Client: The target is a xylose isomerase-like TIM barrel domain protein from the FCB group: MLQRERAALSKRDRGHKGSSRRPKQDSTVCERVGSPRVKLLYDIYHMQIMEGDVIRTIRENIRWIGHFHTAGNPGRNEIDQSQELNYSAICRAIAETGYKLYIGHEFRPKSDPIEALRRAFEICDQ
The starting minibinder is: MRRLEPRVARWDEDDGMFYAVLDDTPVLFVDDDDDIDESIEEVVEQARELAREGVDVLVVFRRVR

Here is the predicted structure of the unmutated complex.
Amino acid sequence: MLQRERAALSKRDRGHKGSSRRPKQDSTVCERVGSPRVKLLYDIYHMQIMEGDVIRTIRENIRWIGHFHTAGNPGRNEIDQSQELNYSAICRAIAETGYKLYIGHEFRPKSDPIEALRRAFEICDQ
Amino acid sequence: MRRLEPRVARWDEDDGMFYAVLDDTPVLFVDDDDDIDESIEEVVEQARELAREGVDVLVVFRRVR
Repeated sequence: MLQRERAALSKRDRGHKGSSRRPKQDSTVCERVGSPRVKLLYDIYHMQIMEGDVIRTIRENIRWIGHFHTAGNPGRNEIDQSQELNYSAICRAIAETGYKLYIGHEFRPKSDPIEALRRAFEICDQ
Repeated sequence: MRRLEPRVARWDEDDGMFYAVLDDTPVLFVDDDDDIDESIEEVVEQARELAREGVDVLVVFRRVR
């Protein structure tokens, strides 16, 4: 769904649908498709904003996760000490599941970009 | 001790942002707005079709402003 092309749909559709649904939805696409070719990209920045409970959710859903993205919250900046997510603990939890694939960094640094990226690699090297 | 291997990060000077590189893998977005259930339905249909064609797919849930 493209937000701009949905002007014709307006705000009236599904008027009594709450937005407080807990996202068991993290795995719902993968479960419904039922193919090993379809994996979840768990974007830690977005999922913190949408639902939180990050480490537990990762552990419960690791079998469907094929990629991670990182960024600091709030602001989508680097993953240093000035943001709320404990990336050292998160990355340790990921490593403890046996996850062997990749973590991608997708953020807008406030500091020197090269140093911000280097620190992100160091934090996630668990 | 096992290390998580970061993927190549691409710097975009216009955005002032690093982007992750995903090796041409299609990414389908479930947008978290008033119609997340509709977005899920659309993504399920698209992912199923791509998987039937032998294509690996990533699905991401994302916060829409």
Where do they meet?

Consultant: Binder strand 4 pairs with target K39 and L41, helix 1 lies against target V29 and R32, and strand 2 pairs with target F107. These structures and their effects on binding, however believable, are computed rather than measured. Each variant is compared with the incumbent, the best design so far.

Client: What does V to D at position 44 do?

Consultant: Predicted affinity is lower. In helix 1, valine packs against target V29 and R32. Aspartate forms a salt bridge with R32, which apparently cannot repay the lost nonpolar packing.

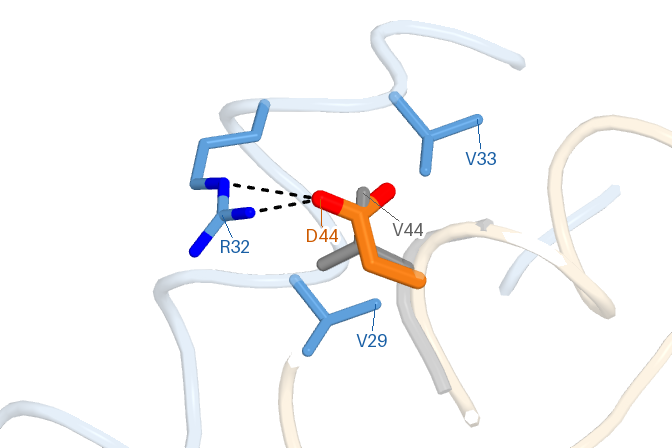
V to D at position 44 near target V29, R32 and V33, with the old side chain gray, the new orange and the target blue. The close-ups each come from a single predicted structure, whose polar contacts are dashed; the text follows the consensus of the predictions, so the two can differ.

Client: And L to V at position 58?

Consultant: This is expected to reduce affinity sharply. The strand 4 leucine reaches target K39, L41, G66 and H67, whereas valine keeps only H67 and the binder shifts. Length seems to matter here.

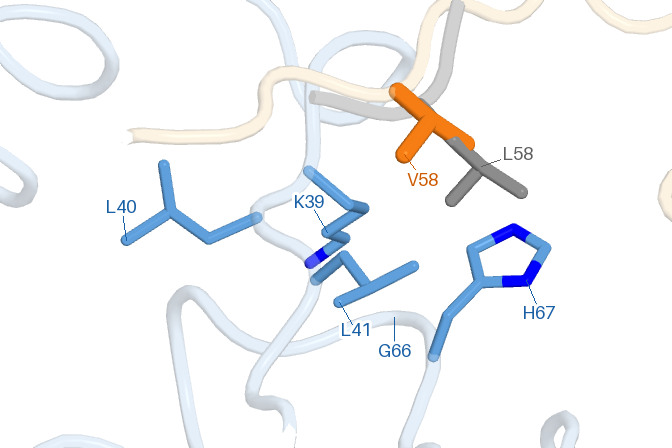
L to V at position 58, with target K39, L41, G66 and H67.

Client: Take D to A at position 34, D to E at 35, E to R at 41 and V to R at 57.

Consultant: Predicted affinity is far lower, and no reliable binding arrangement emerges. Arginine at 41 would replace a salt bridge to target R32 with repulsion, and position 57 pairs with basic target R37 and K39. Either could contribute, but neither is isolated.

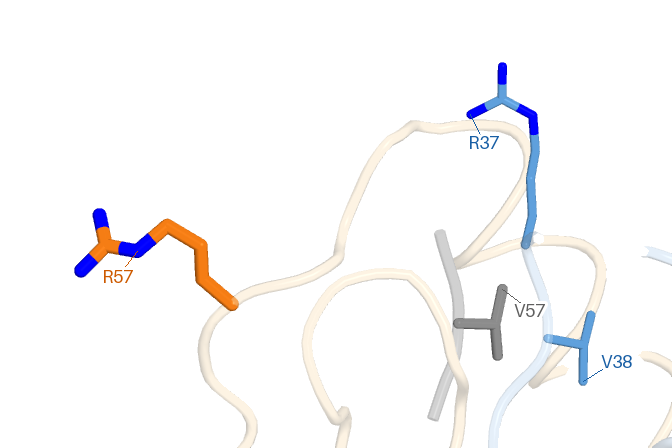
V to R at position 57, overlaid on the incumbent's pose, near target R37 and V38.

Client: What about L to A at position 4, L to E at 22, D to T at 32 and V to S at 64?

Consultant: Together they are expected to reduce affinity. Positions 22 and 32 still touch target H67 and M50 respectively, while 4 and 64 have no stable contacts before or after. The binder moves and its R63 loses target H46 and I49, with no single mutation clearly responsible.

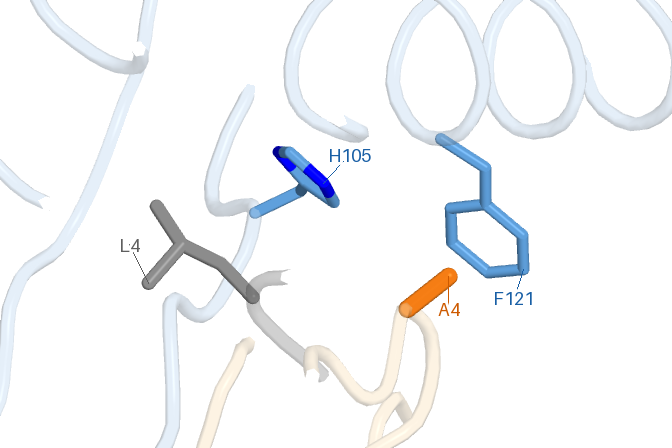
L to A at position 4, the old binder overlaid on the new pose, near target H105 and F121.

Client: R to K at position 48?

Consultant: Predicted affinity is essentially unchanged, so the incumbent stays. Despite a shifted pose, lysine still rests against target V33. Arginine's hydrogen bond to the target R32 backbone disappears and seems dispensable.

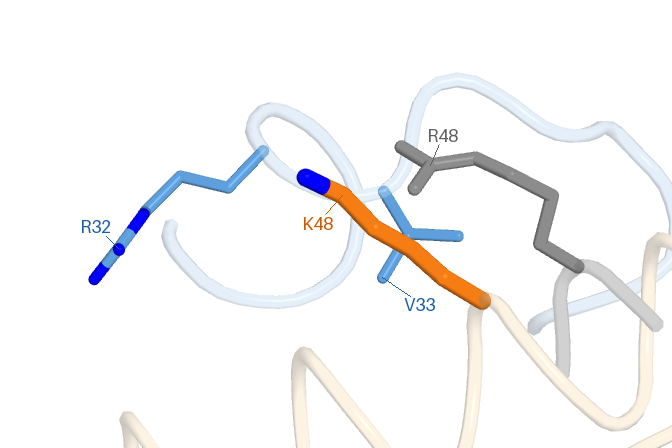
R to K at position 48, beside target R32 and V33.

Client: How does R to Y at position 63 fare?

Consultant: Predicted affinity is lower. Tyrosine keeps target M50 but loses I49 and the backbone hydrogen bond to H46, and binder F61 and R62 lose contacts too. The rigid ring may fit this loop poorly.

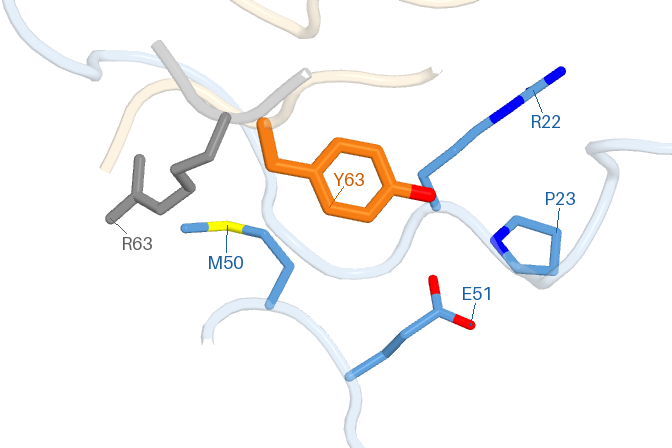
R to Y at position 63, the old binder overlaid on the new pose, near target R22, M50 and E51.

Client: Consider D to R at position 15, R to E at 48, V to R at 55 and R to A at 63.

Consultant: The combination is expected to enhance affinity and becomes the incumbent. Binder A63 retains target H46 and I49, E48 retains target V33, and R55, like the valine, only grazes target R37. Binder R15 keeps its backbone bond to target R108 despite their like charges. Elsewhere, binder D32 gains a salt bridge to target R22, and binder D37 a hydrogen bond to target Q25. No mutation can be credited alone.

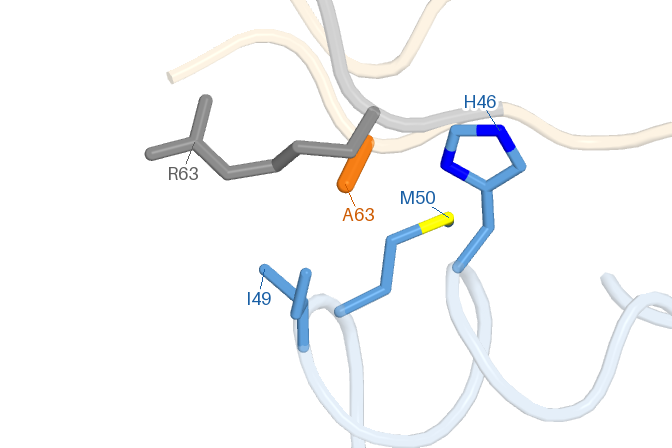
R to A at position 63, with target H46, I49 and M50.

Client: What happens with F to Q at position 18?

Consultant: Predicted affinity holds about level, and the incumbent stands. Phenylalanine in strand 2 pairs with the target F107 backbone and packs against F107, P109, P113 and L117. Glutamine merely brushes that area, so the contacts do not explain the tolerance.

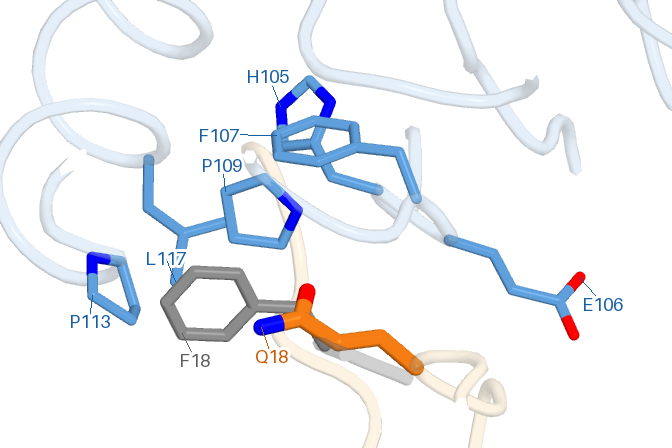
F to Q at position 18, with target F107, P109, P113 and L117.

Client: Now R to K at position 15, Y to E at 19, E to K at 41 and F to V at 61.

Consultant: Predicted affinity is much lower. Contacts at 15 and 19 change little, but lysine at 41 forfeits the salt bridge to target R32. Valine at 61 keeps target D26 while losing Q25, L40 and M50, and the binder shifts. Both losses are plausible causes.

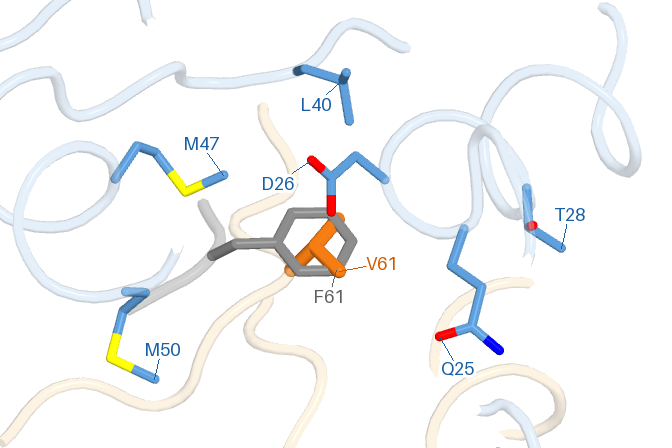
F to V at position 61, with target Q25, D26, L40 and M50.

Client: And I to A at position 40?

Consultant: That is expected to reduce affinity. Isoleucine in helix 1 covers target Q25 and T28, while alanine only skims V29. Binder D37 and V43 also lose contacts, suggesting that bulk here seats the helix.

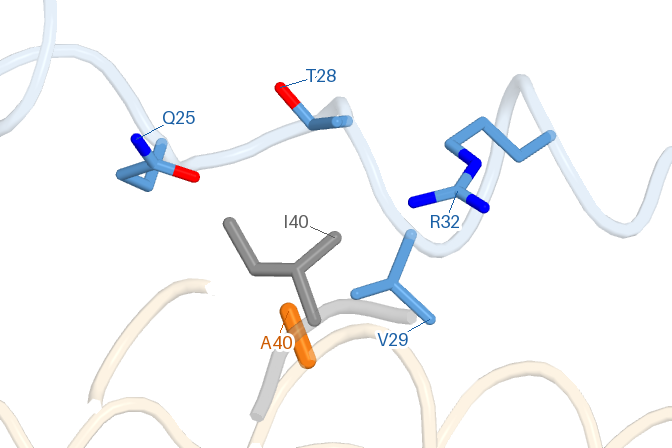
I to A at position 40, near target Q25, T28 and V29.

Client: What of D to V at position 32, D to Y at 34, E to Y at 41 and R to H at 62?

Consultant: Predicted affinity is substantially lower. Valine at 32 still touches target M50, histidine at 62 still touches target H46, and 34 remains unengaged. The salt bridges from 32 to target R22 and from 41 to target R32 both vanish, which may account for the drop.

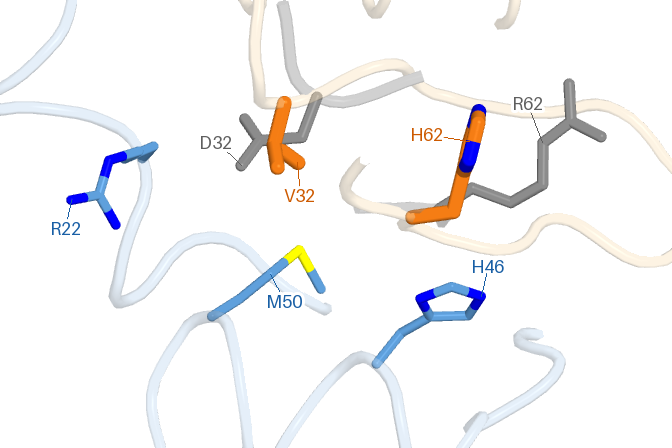
D to V at position 32 and R to H at 62, with target R22, H46 and M50.

Client: E to A at position 5?

Consultant: Predicted affinity is higher, making this the incumbent. Glutamate hardly engages the target, whereas alanine packs against target Y99 and K100. Binder L4 gains target C124, and binder P6 pairs with the target I103 backbone. The small, neutral side chain probably lets this loop settle closer, outweighing losses such as the salt bridge to target R22.

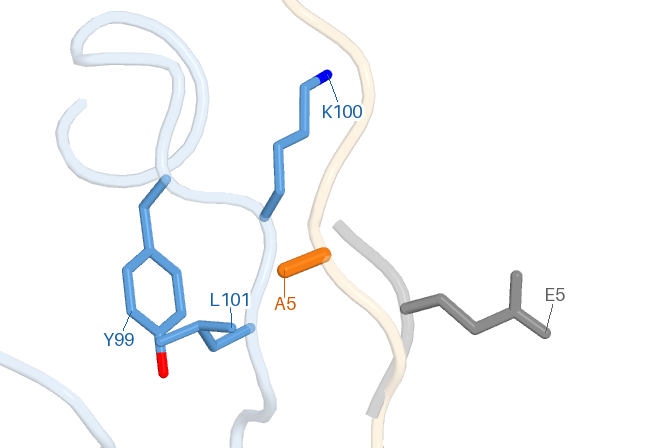
E to A at position 5, the old binder overlaid on the new pose, with target Y99, K100 and L101.

Client: How about F to L at position 18?

Consultant: It is expected to reduce affinity. Leucine keeps target F107 and P109 but misses P113 and L117, and binder L4 and A5 lose contacts. Since glutamine is tolerated here, lost ring packing alone cannot explain this.

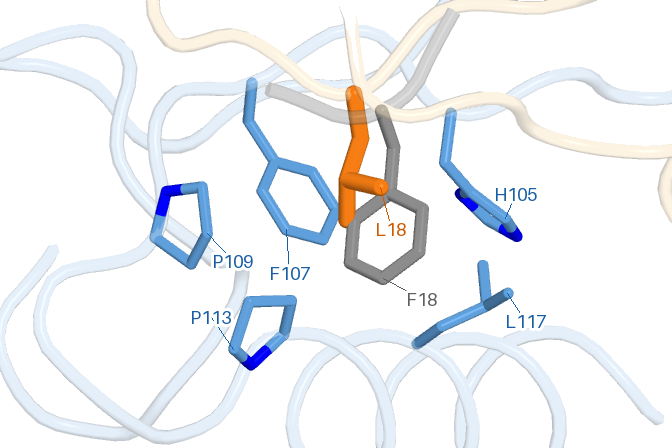
F to L at position 18, with target F107, P109, P113 and L117.

Client: Suppose A to L at position 9, G to A at 54, L to E at 58 and V to L at 59.

Consultant: Predicted affinity is far lower, with no dependable model of the complex. The original residues contact target L117, R37 and the K39 to L41 strand. A charge in leucine's snug site at 58 is one suspect, though the effects cannot be separated.

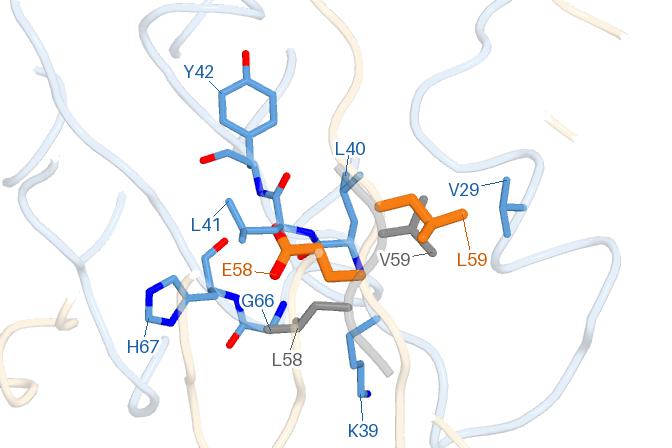
L to E at position 58 and V to L at 59, overlaid on the incumbent's pose, near target V29, K39, L41 and H67.

Client: R to Q at position 65?

Consultant: Predicted affinity is about the same, so it is not adopted. The terminal arginine packs against target I49 and hydrogen-bonds to its backbone. Glutamine makes only glancing contact, so those interactions seem to add little.

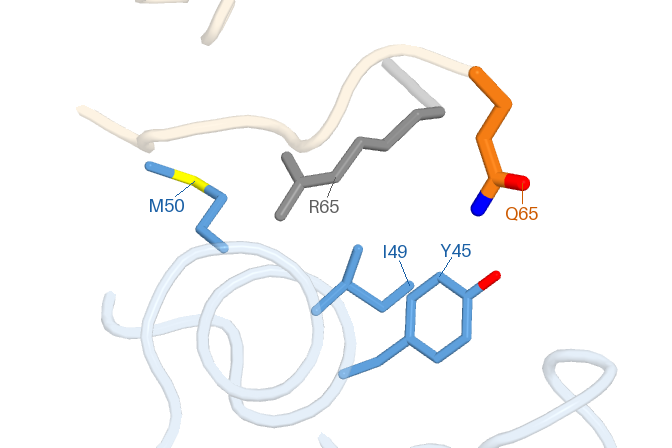
R to Q at position 65, near target Y45, I49 and M50.

Client: And G to R at position 54?

Consultant: The mutation is expected to reduce affinity greatly. The backbone hydrogen bond to target R37 survives, but the binder shifts and its R65 loses the bond to target I49. This loop may need glycine's flexibility, or dislike more positive charge near R37.

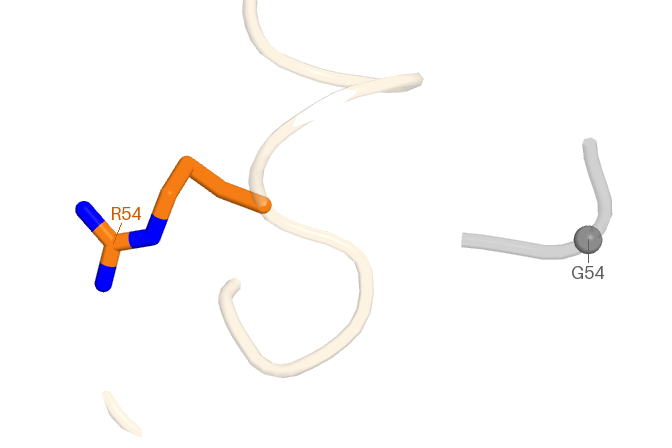
G to R at position 54, the old binder overlaid on the new pose, with no target residue close enough to draw.

Client: What does V to E at position 60 do?

Consultant: Predicted affinity barely changes, and the incumbent remains. Glutamate preserves valine's packing on target L41 and adds D43, but brings its charge near acidic target D43 and E106. These effects may cancel.

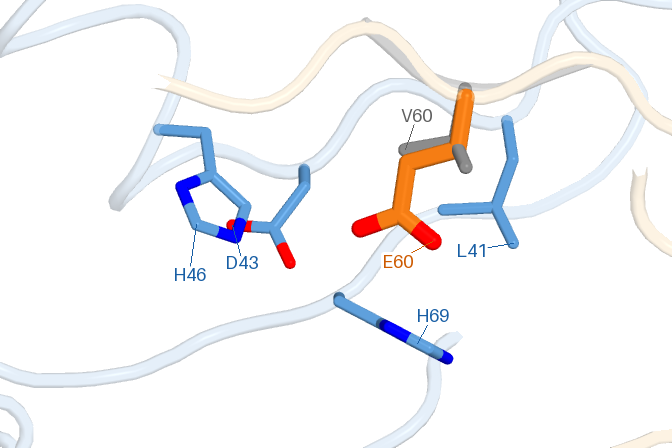
V to E at position 60, with target L41, D43, H46 and H69.

Client: Which design comes out best?

Consultant: The one carrying E to A at position 5, D to R at 15, R to E at 48, V to R at 55 and R to A at 63. Its predicted affinity is higher than the start's, with a confidently modelled interface: MRRLAPRVARWDEDRGMFYAVLDDTPVLFVDDDDDIDESIEEVVEQAEELAREGRDVLVVFRAVR

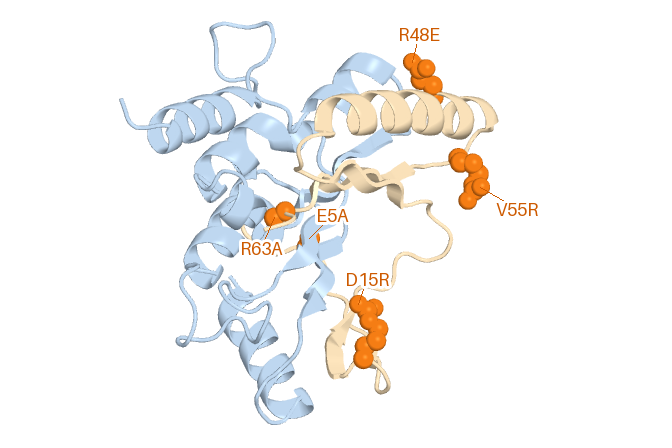
The final complex, target pale blue and binder pale orange, with side chains that differ from the start as orange spheres.

Client: So what does this target want from a binder?

Consultant: The predictions favor backbone pairing with target K39, L41, I103 and F107, supported by well-fitted nonpolar side chains. On the binder, that means leucine at 58, isoleucine at 40 and valine at 44, with alanine at 5 and glycine at 54. Glutamate at 41 facing target R32 and phenylalanine at 61 look worth keeping, though they change only in combinations. Positions 48, 60 and 65 appear more forgiving, and 18 accepts glutamine better than leucine. The predictions argue against shortening 40 or 58, aspartate at 44, arginine at 54 and tyrosine at 63.